Mutating a minibinder against Vibrio MshA

The target was the MSHA biogenesis protein MshA from Vibrio.

Target sequence: SLQGLKGAMQGAAGIVYGKAAIDGKDSISDRSATINLGSNNVVKLMNGYPQGNEDGIAKAVSGLEDDWSAVSGSGGTNATSISYSFKGYTSATTEKCSVSYTMVASASEPTIIVNKCN

Starting minibinder: DDDDDDEIIDELLKLVQKTIKLVVPAAKFASDSQKEELRTQYDIFEKYQKKFDDDIDDDDDDDDDIDEILKKLMPPLLKLEKIAKKVMKDQ

Structure prediction before any mutation:
Amino acid sequence: SLQGLKGAMQGAAGIVYGKAAIDGKDSISDRSATINLGSNNVVKLMNGYPQGNEDGIAKAVSGLEDDWSAVSGSGGTNATSISYSFKGYTSATTEKCSVSYTMVASASEPTIIVNKCN
Amino acid sequence: DDDDDDEIIDELLKLVQKTIKLVVPAAKFASDSQKEELRTQYDIFEKYQKKFDDDIDDDDDDDDDIDEILKKLMPPLLKLEKIAKKVMKDQ
Repeated sequence: SLQGLKGAMQGAAGIVYGKAAIDGKDSISDRSATINLGSNNVVKLMNGYPQGNEDGIAKAVSGLEDDWSAVSGSGGTNATSISYSFKGYTSATTEKCSVSYTMVASASEPTIIVNKCN
Repeated sequence: DDDDDDEIIDELLKLVQKTIKLVVPAAKFASDSQKEELRTQYDIFEKYQKKFDDDIDDDDDDDDDIDEILKKLMPPLLKLEKIAKKVMKDQ
């Protein structure tokens, strides 16, 4: 469910944040910080949390790109927000029938929003 | 029987969340030695959490799998909690 995806993002972001805090990377907002989750799974950070793009949250949540579809028009290099919907569901938008993960430099934690399908 | 396994997994998830909430502020005040201990135990926890997350997705309710989850995840979680509490107590 979309609520289940939100929960998965919350959990993964928390684990990344704990590791970033131990490594002293929880206050770096210039997009230079990364963390390695093992097997060269490098996650780009913003204030210790995954960035809101394919190099951040998509790397932090196991199987995200396999099990869900990125919404057209979201994400991209250095993007602060990316949205996902059900696999193969092309009618989703960043404001409808999707889960949006946003992490901006001015925030101390990510915003994760479920956008209802109706 | 399967309800008992779900309760154990729910309690483990709560412990994980609690532990992360303790570690983050403690990392700011930890000595270099304590930081290294935190990093070591966090890496162990993360390694096994990822492995067991993959096994849980297959959702084979094998009692040995749950015992292995607890055997592998509890020691690093308890050590993380102990280190974090000591760091914050000393503040």

All structures and outcomes below were predicted by a structural model, and none was verified by measurement.

The first design put phenylalanine in place of the binder's Ile20, which lay against target Gly14 and Ile15, and arginine in place of Glu46, which formed a salt bridge with target Lys19 and touched target Leu37. The pair was computed to be highly unfavorable, leaving the starting design as the baseline. No reliable complex emerged. The ring may have crowded the target helix, or the arginine may have repelled Lys19.

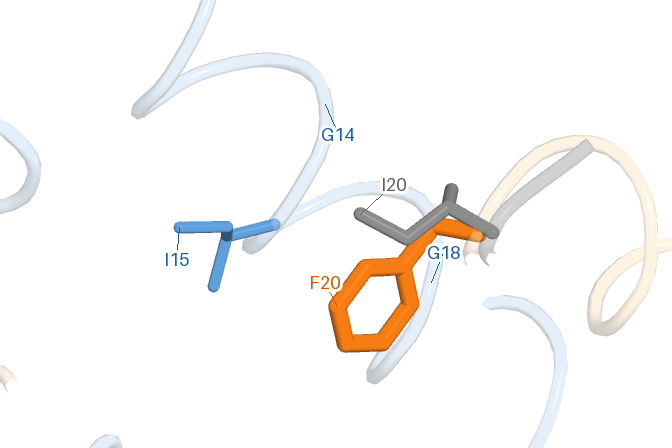
Phenylalanine in place of Ile20 near target Gly14, Ile15 and Gly18, with the old side chain gray, the new one orange and the target blue. These views use one predicted model apiece and draw its polar contacts as dashes; the discussion ignores those that don't recur across predictions.

Next, tyrosine replaced Val24, which contacted target Tyr17 and Ala21, and alanine replaced Glu46, the partner of target Lys19. This design was expected to be a much weaker binder. Its placement was uncertain, and either added bulk at 24 or lost contacts at 46 could have been responsible.

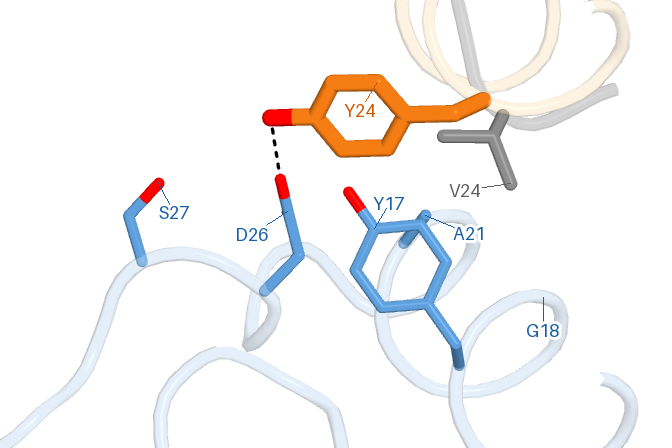
Tyrosine in place of Val24, with target Tyr17, Ala21 and Asp26.

Proline was tried in place of Asp43, which also formed a salt bridge with target Lys19. The mutation was computed to be strongly unfavorable, and the model could not settle on a complex. Proline lacks both the charge and a backbone amide hydrogen, so it probably removed the bridge while distorting the binder's second helix.

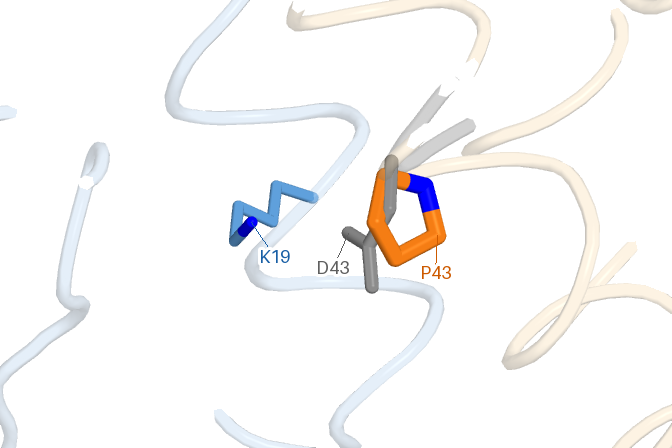
Proline in place of Asp43, laid onto the baseline pose, with target Lys19.

Leucines then replaced both Asp43, the same bridging residue, and Lys50, which grazed target Leu37. A weaker binder was expected. Leu43 only brushed Lys19, and Leu50 made no lasting contact. Since leucine suits a helix, the lost charge pair was a plausible cause, although the mutation at 50 may have contributed.

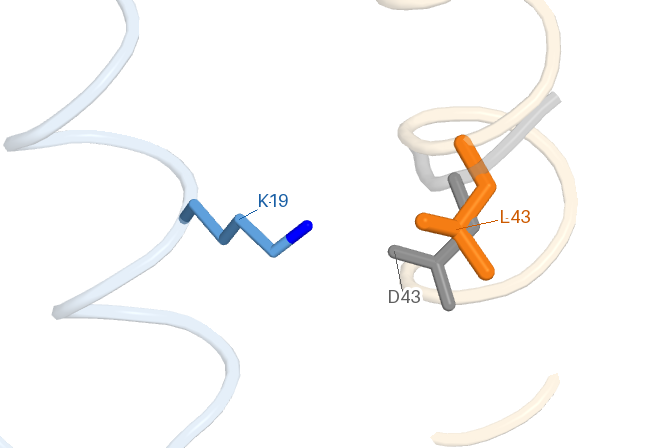
Leucine in place of Asp43, with target Lys19.

Asparagines went in place of Leu38, which rested against target Ile22, and Asp53, which lightly touched target Ser62. Together they were computed to be very unfavorable, with no dependable binding geometry. A polar amide is a poor partner for isoleucine, which suggested position 38 as the cause without isolating it.

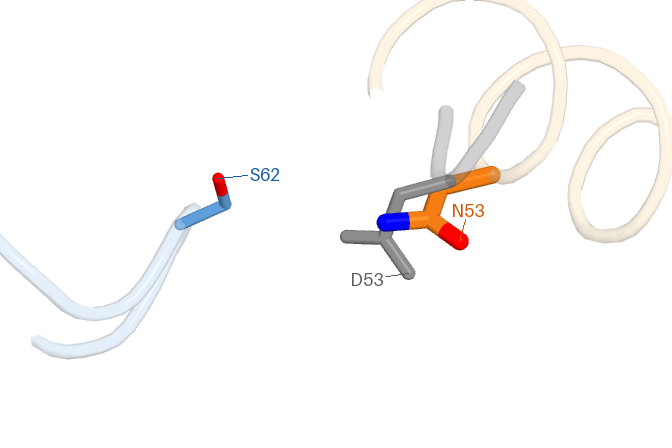
Asparagine in place of Asp53, laid onto the baseline pose, with target Ser62.

Another design had glutamine in place of Ala27, whose methyl group met target Ala21 and Ile22. It was expected to be a far weaker binder and could not be docked with confidence. The space probably could not accommodate a longer, polar side chain.

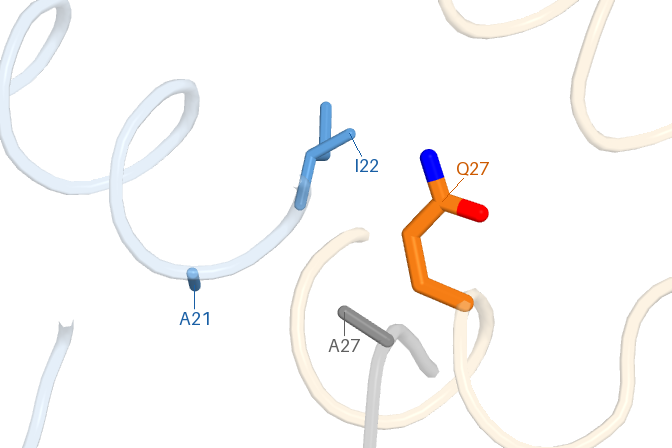
Glutamine in place of Ala27, with target Ala21 and Ile22.

Alanine in place of Leu38 shortened a side chain that touched target Ile22. The computed effect was highly unfavorable, and the binder's position became uncertain. As with asparagine, the likely loss was leucine's nonpolar cover over Ile22.

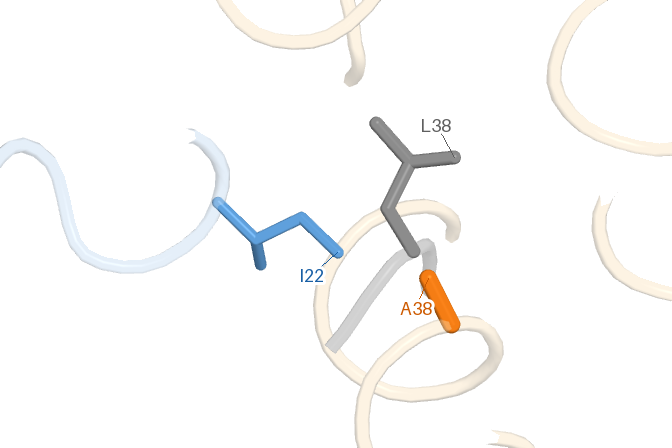
Alanine in place of Leu38, with target Ile22.

Arginine was substituted for Tyr42, which lay across target Ile15, Gly18, Lys19 and Ile22 and hydrogen-bonded to the backbone of Ile15. The result was expected to be a much weaker binder, and no trustworthy complex was found. Glycine leaves a shallow hollow on a helix, which a broad ring probably filled better than a flexible chain bringing positive charge toward Lys19.

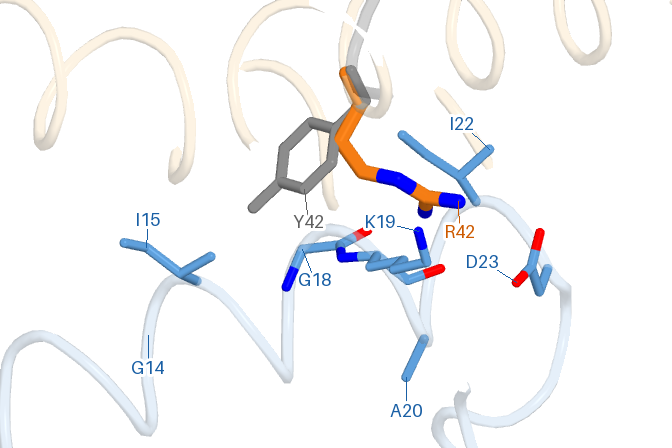
Arginine in place of Tyr42, laid onto the baseline pose, with target Ile15, Gly18, Lys19 and Ile22.

Histidine in place of the same Tyr42 was combined with leucine in place of Ala27, the neighbor of target Ala21 and Ile22. The combination was computed to be strongly unfavorable and gave no convincing arrangement. Histidine may have lacked tyrosine's reach, and leucine may have been too large, but their effects could not be separated.

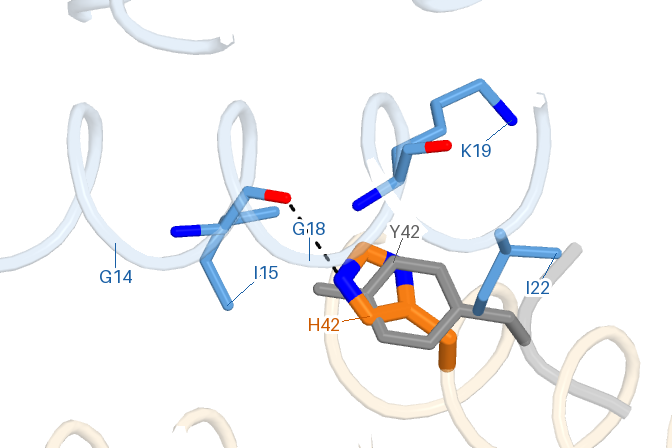
Histidine in place of Tyr42, with target Ile15, Gly18, Lys19 and Ile22.

Serine then replaced Asp1, and lysine replaced Leu13 in the first helix; neither original residue had a persistent target contact. This design was expected to be a stronger binder and became the baseline. The new residues also stayed clear of the target, so contacts did not explain the gain.

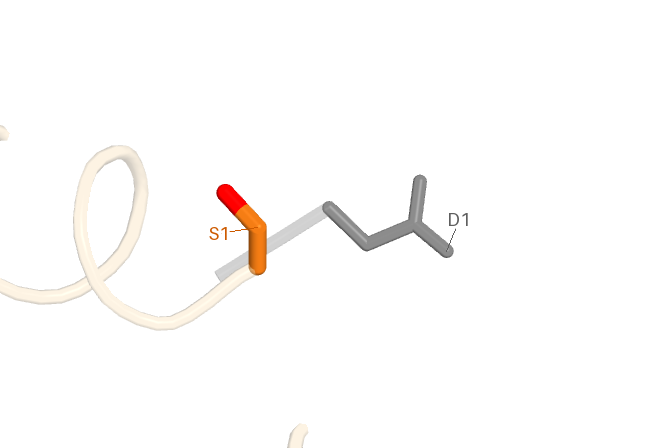
Serine in place of Asp1, with no target residue close enough to draw.

On that baseline, isoleucine replaced Lys28, which formed a salt bridge with target Asp26, and arginine replaced Gln49, which touched target Ile15. The mutations were computed to be very unfavorable and were dropped. The binding mode was unresolved, perhaps because a charge pair was lost or because a charge was placed beside nonpolar Ile15.

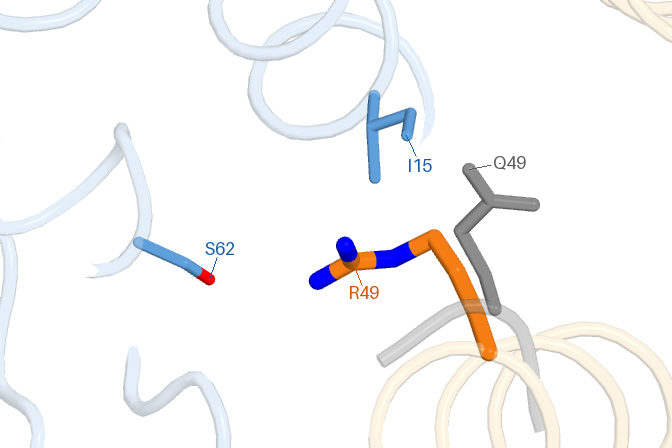
Arginine in place of Gln49, laid onto the baseline pose, with target Ile15 and Ser62.

Arginine was introduced in place of Asp57, a second-helix residue with no regular target contact. The mutation was computed to be favorable and joined the baseline. Arg57 reached the target loop at Ser62 and Gly63 and formed a salt bridge with target Asp67. Its length and positive charge apparently suited an acidic patch that aspartate could not use.

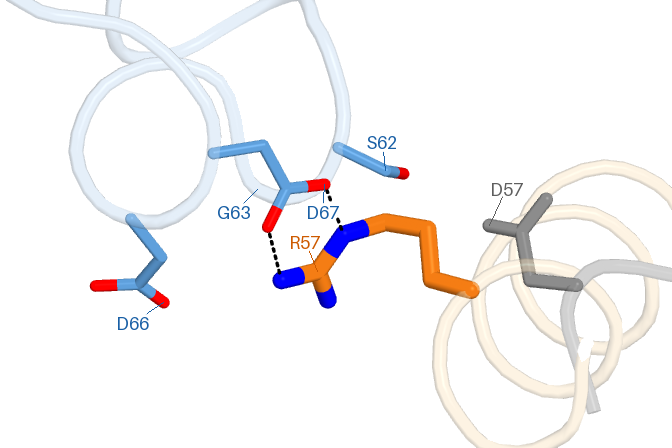
Arginine in place of Asp57, with target Ser62, Gly63, Asp66 and Asp67.

Asparagine then replaced Arg57, the residue contacting target Ser62, Gly63 and Asp67. The design was expected to be a weaker binder, so arginine stayed. Short, neutral Asn57 did not hold on to the target, suggesting that arginine had done more than remove a negative charge.

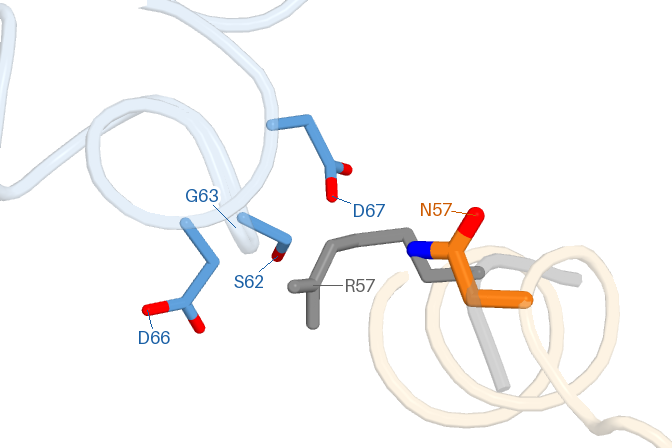
Asparagine in place of Arg57, with target Ser62, Gly63, Asp66 and Asp67.

Phenylalanines were put in place of Val23 and Leu38, both of which touched target Ile22. This was computed to be highly unfavorable, and no clear complex formed in the model. The rings may have overfilled the space around Ile22. Taken with the smaller replacements at 38, this hinted that fit mattered as well as nonpolar character.

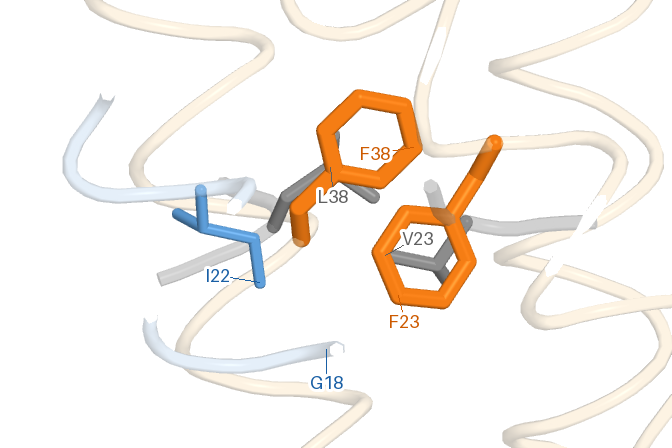
Phenylalanines in place of Val23 and Leu38, with target Gly18 and Ile22.

Isoleucine was tried in place of Ala27, beside target Ala21 and Ile22. A much weaker binder was expected. Ile27 kept Ile22 but lost Ala21, and the binder's Leu38 also parted from Ile22. Meanwhile, binder Val16 met target Ile15, and binder Gln17 hydrogen-bonded to the backbone of target Gly11. The extra bulk seemed to shift the binder, consistent with the glutamine and leucine results at this position.

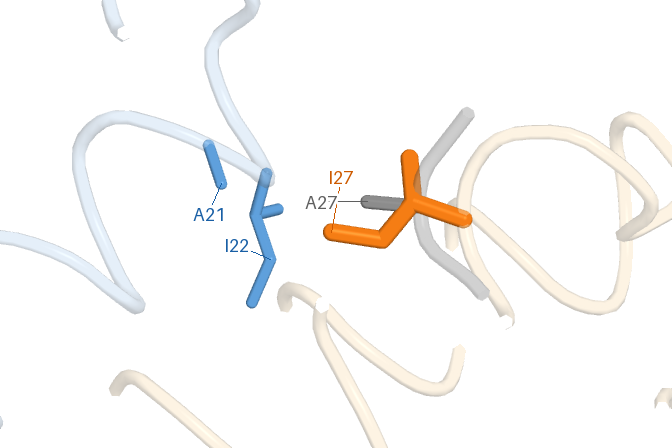
Isoleucine in place of Ala27, with target Ala21 and Ile22.

Lysine replaced Pro75, which sat in the third helix without a sustained target contact. The mutation was computed to be roughly neutral and was not kept. Lys75 likewise stayed away from the interface.

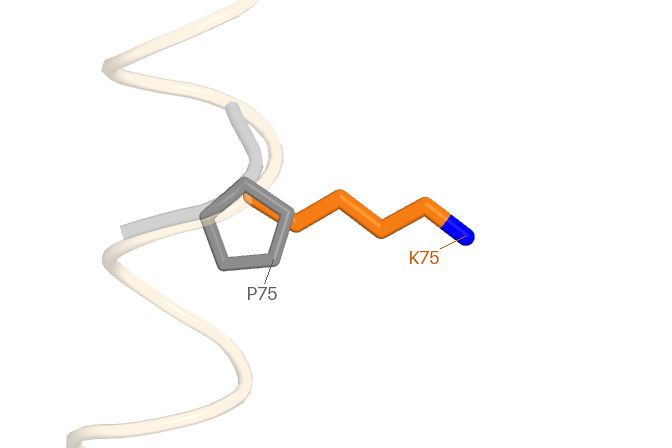
Lysine in place of Pro75, with no target residue close enough to draw.

Isoleucine was put in place of Glu46, which touched target Leu37 and formed a salt bridge with target Lys19, along with alanine in place of Asp61, a loop residue away from the target. The design was expected to be a stronger binder and became the baseline. Ile46 gave up the bridge but lay against both Lys19 and Leu37, while Ala61 made no stable contact. Binder Arg39 now sat near the like charge of Lys19. Isoleucine may have suited Leu37 and the hydrocarbon stem of Lys19, as charged arginine and small alanine might not have, but none of these was tested alone.

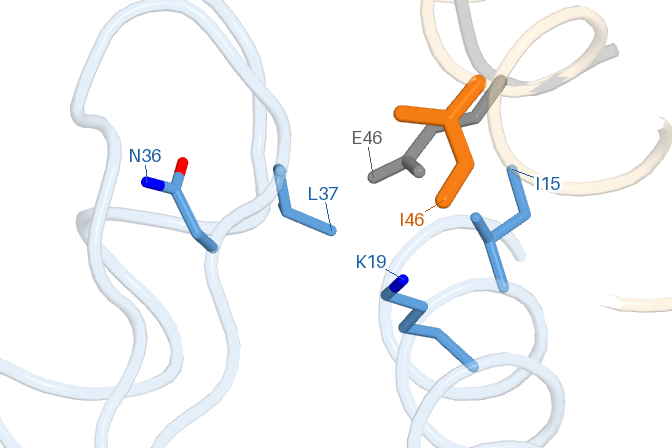
Isoleucine in place of Glu46, with target Ile15, Lys19, Asn36 and Leu37.

This was the best design overall, carrying Ser1, Lys13, Ile46, Arg57 and Ala61. It had a confidently modelled interface and was expected to be a far stronger binder than the starting design.

Final minibinder: SDDDDDEIIDELKKLVQKTIKLVVPAAKFASDSQKEELRTQYDIFIKYQKKFDDDIRDDDADDDDIDEILKKLMPPLLKLEKIAKKVMKDQ

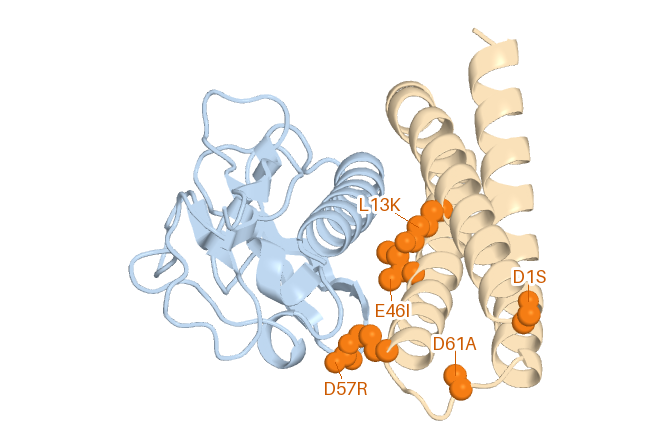
The final complex, with the target pale blue, the binder pale orange and the side chains that differ from the start as orange spheres.

The predictions favored a close, largely nonpolar fit along the target helix from Ile15 to Ile22. On the binder, this meant small alanine at 27, leucine at 38 and tyrosine at 42, each supported by single mutations. Ile20, Val23, Val24 and Gln49 also lined this surface but were changed only in pairs, and Phe45 touched target Ile15 untested. Isoleucine at 46 appeared to suit target Lys19 and Leu37.

Around this core, the predictions favored complementary charges: aspartate at binder position 43 for target Lys19, and a long, positive side chain at 57 for target Asp67. Binder Arg39, never mutated, paired with target Asp23 and hydrogen-bonded to the backbone of target Ile22. They argued against enlarging Ala27, shrinking Leu38, replacing Tyr42, putting proline at 43 or crowding the target helix with additional aromatic rings.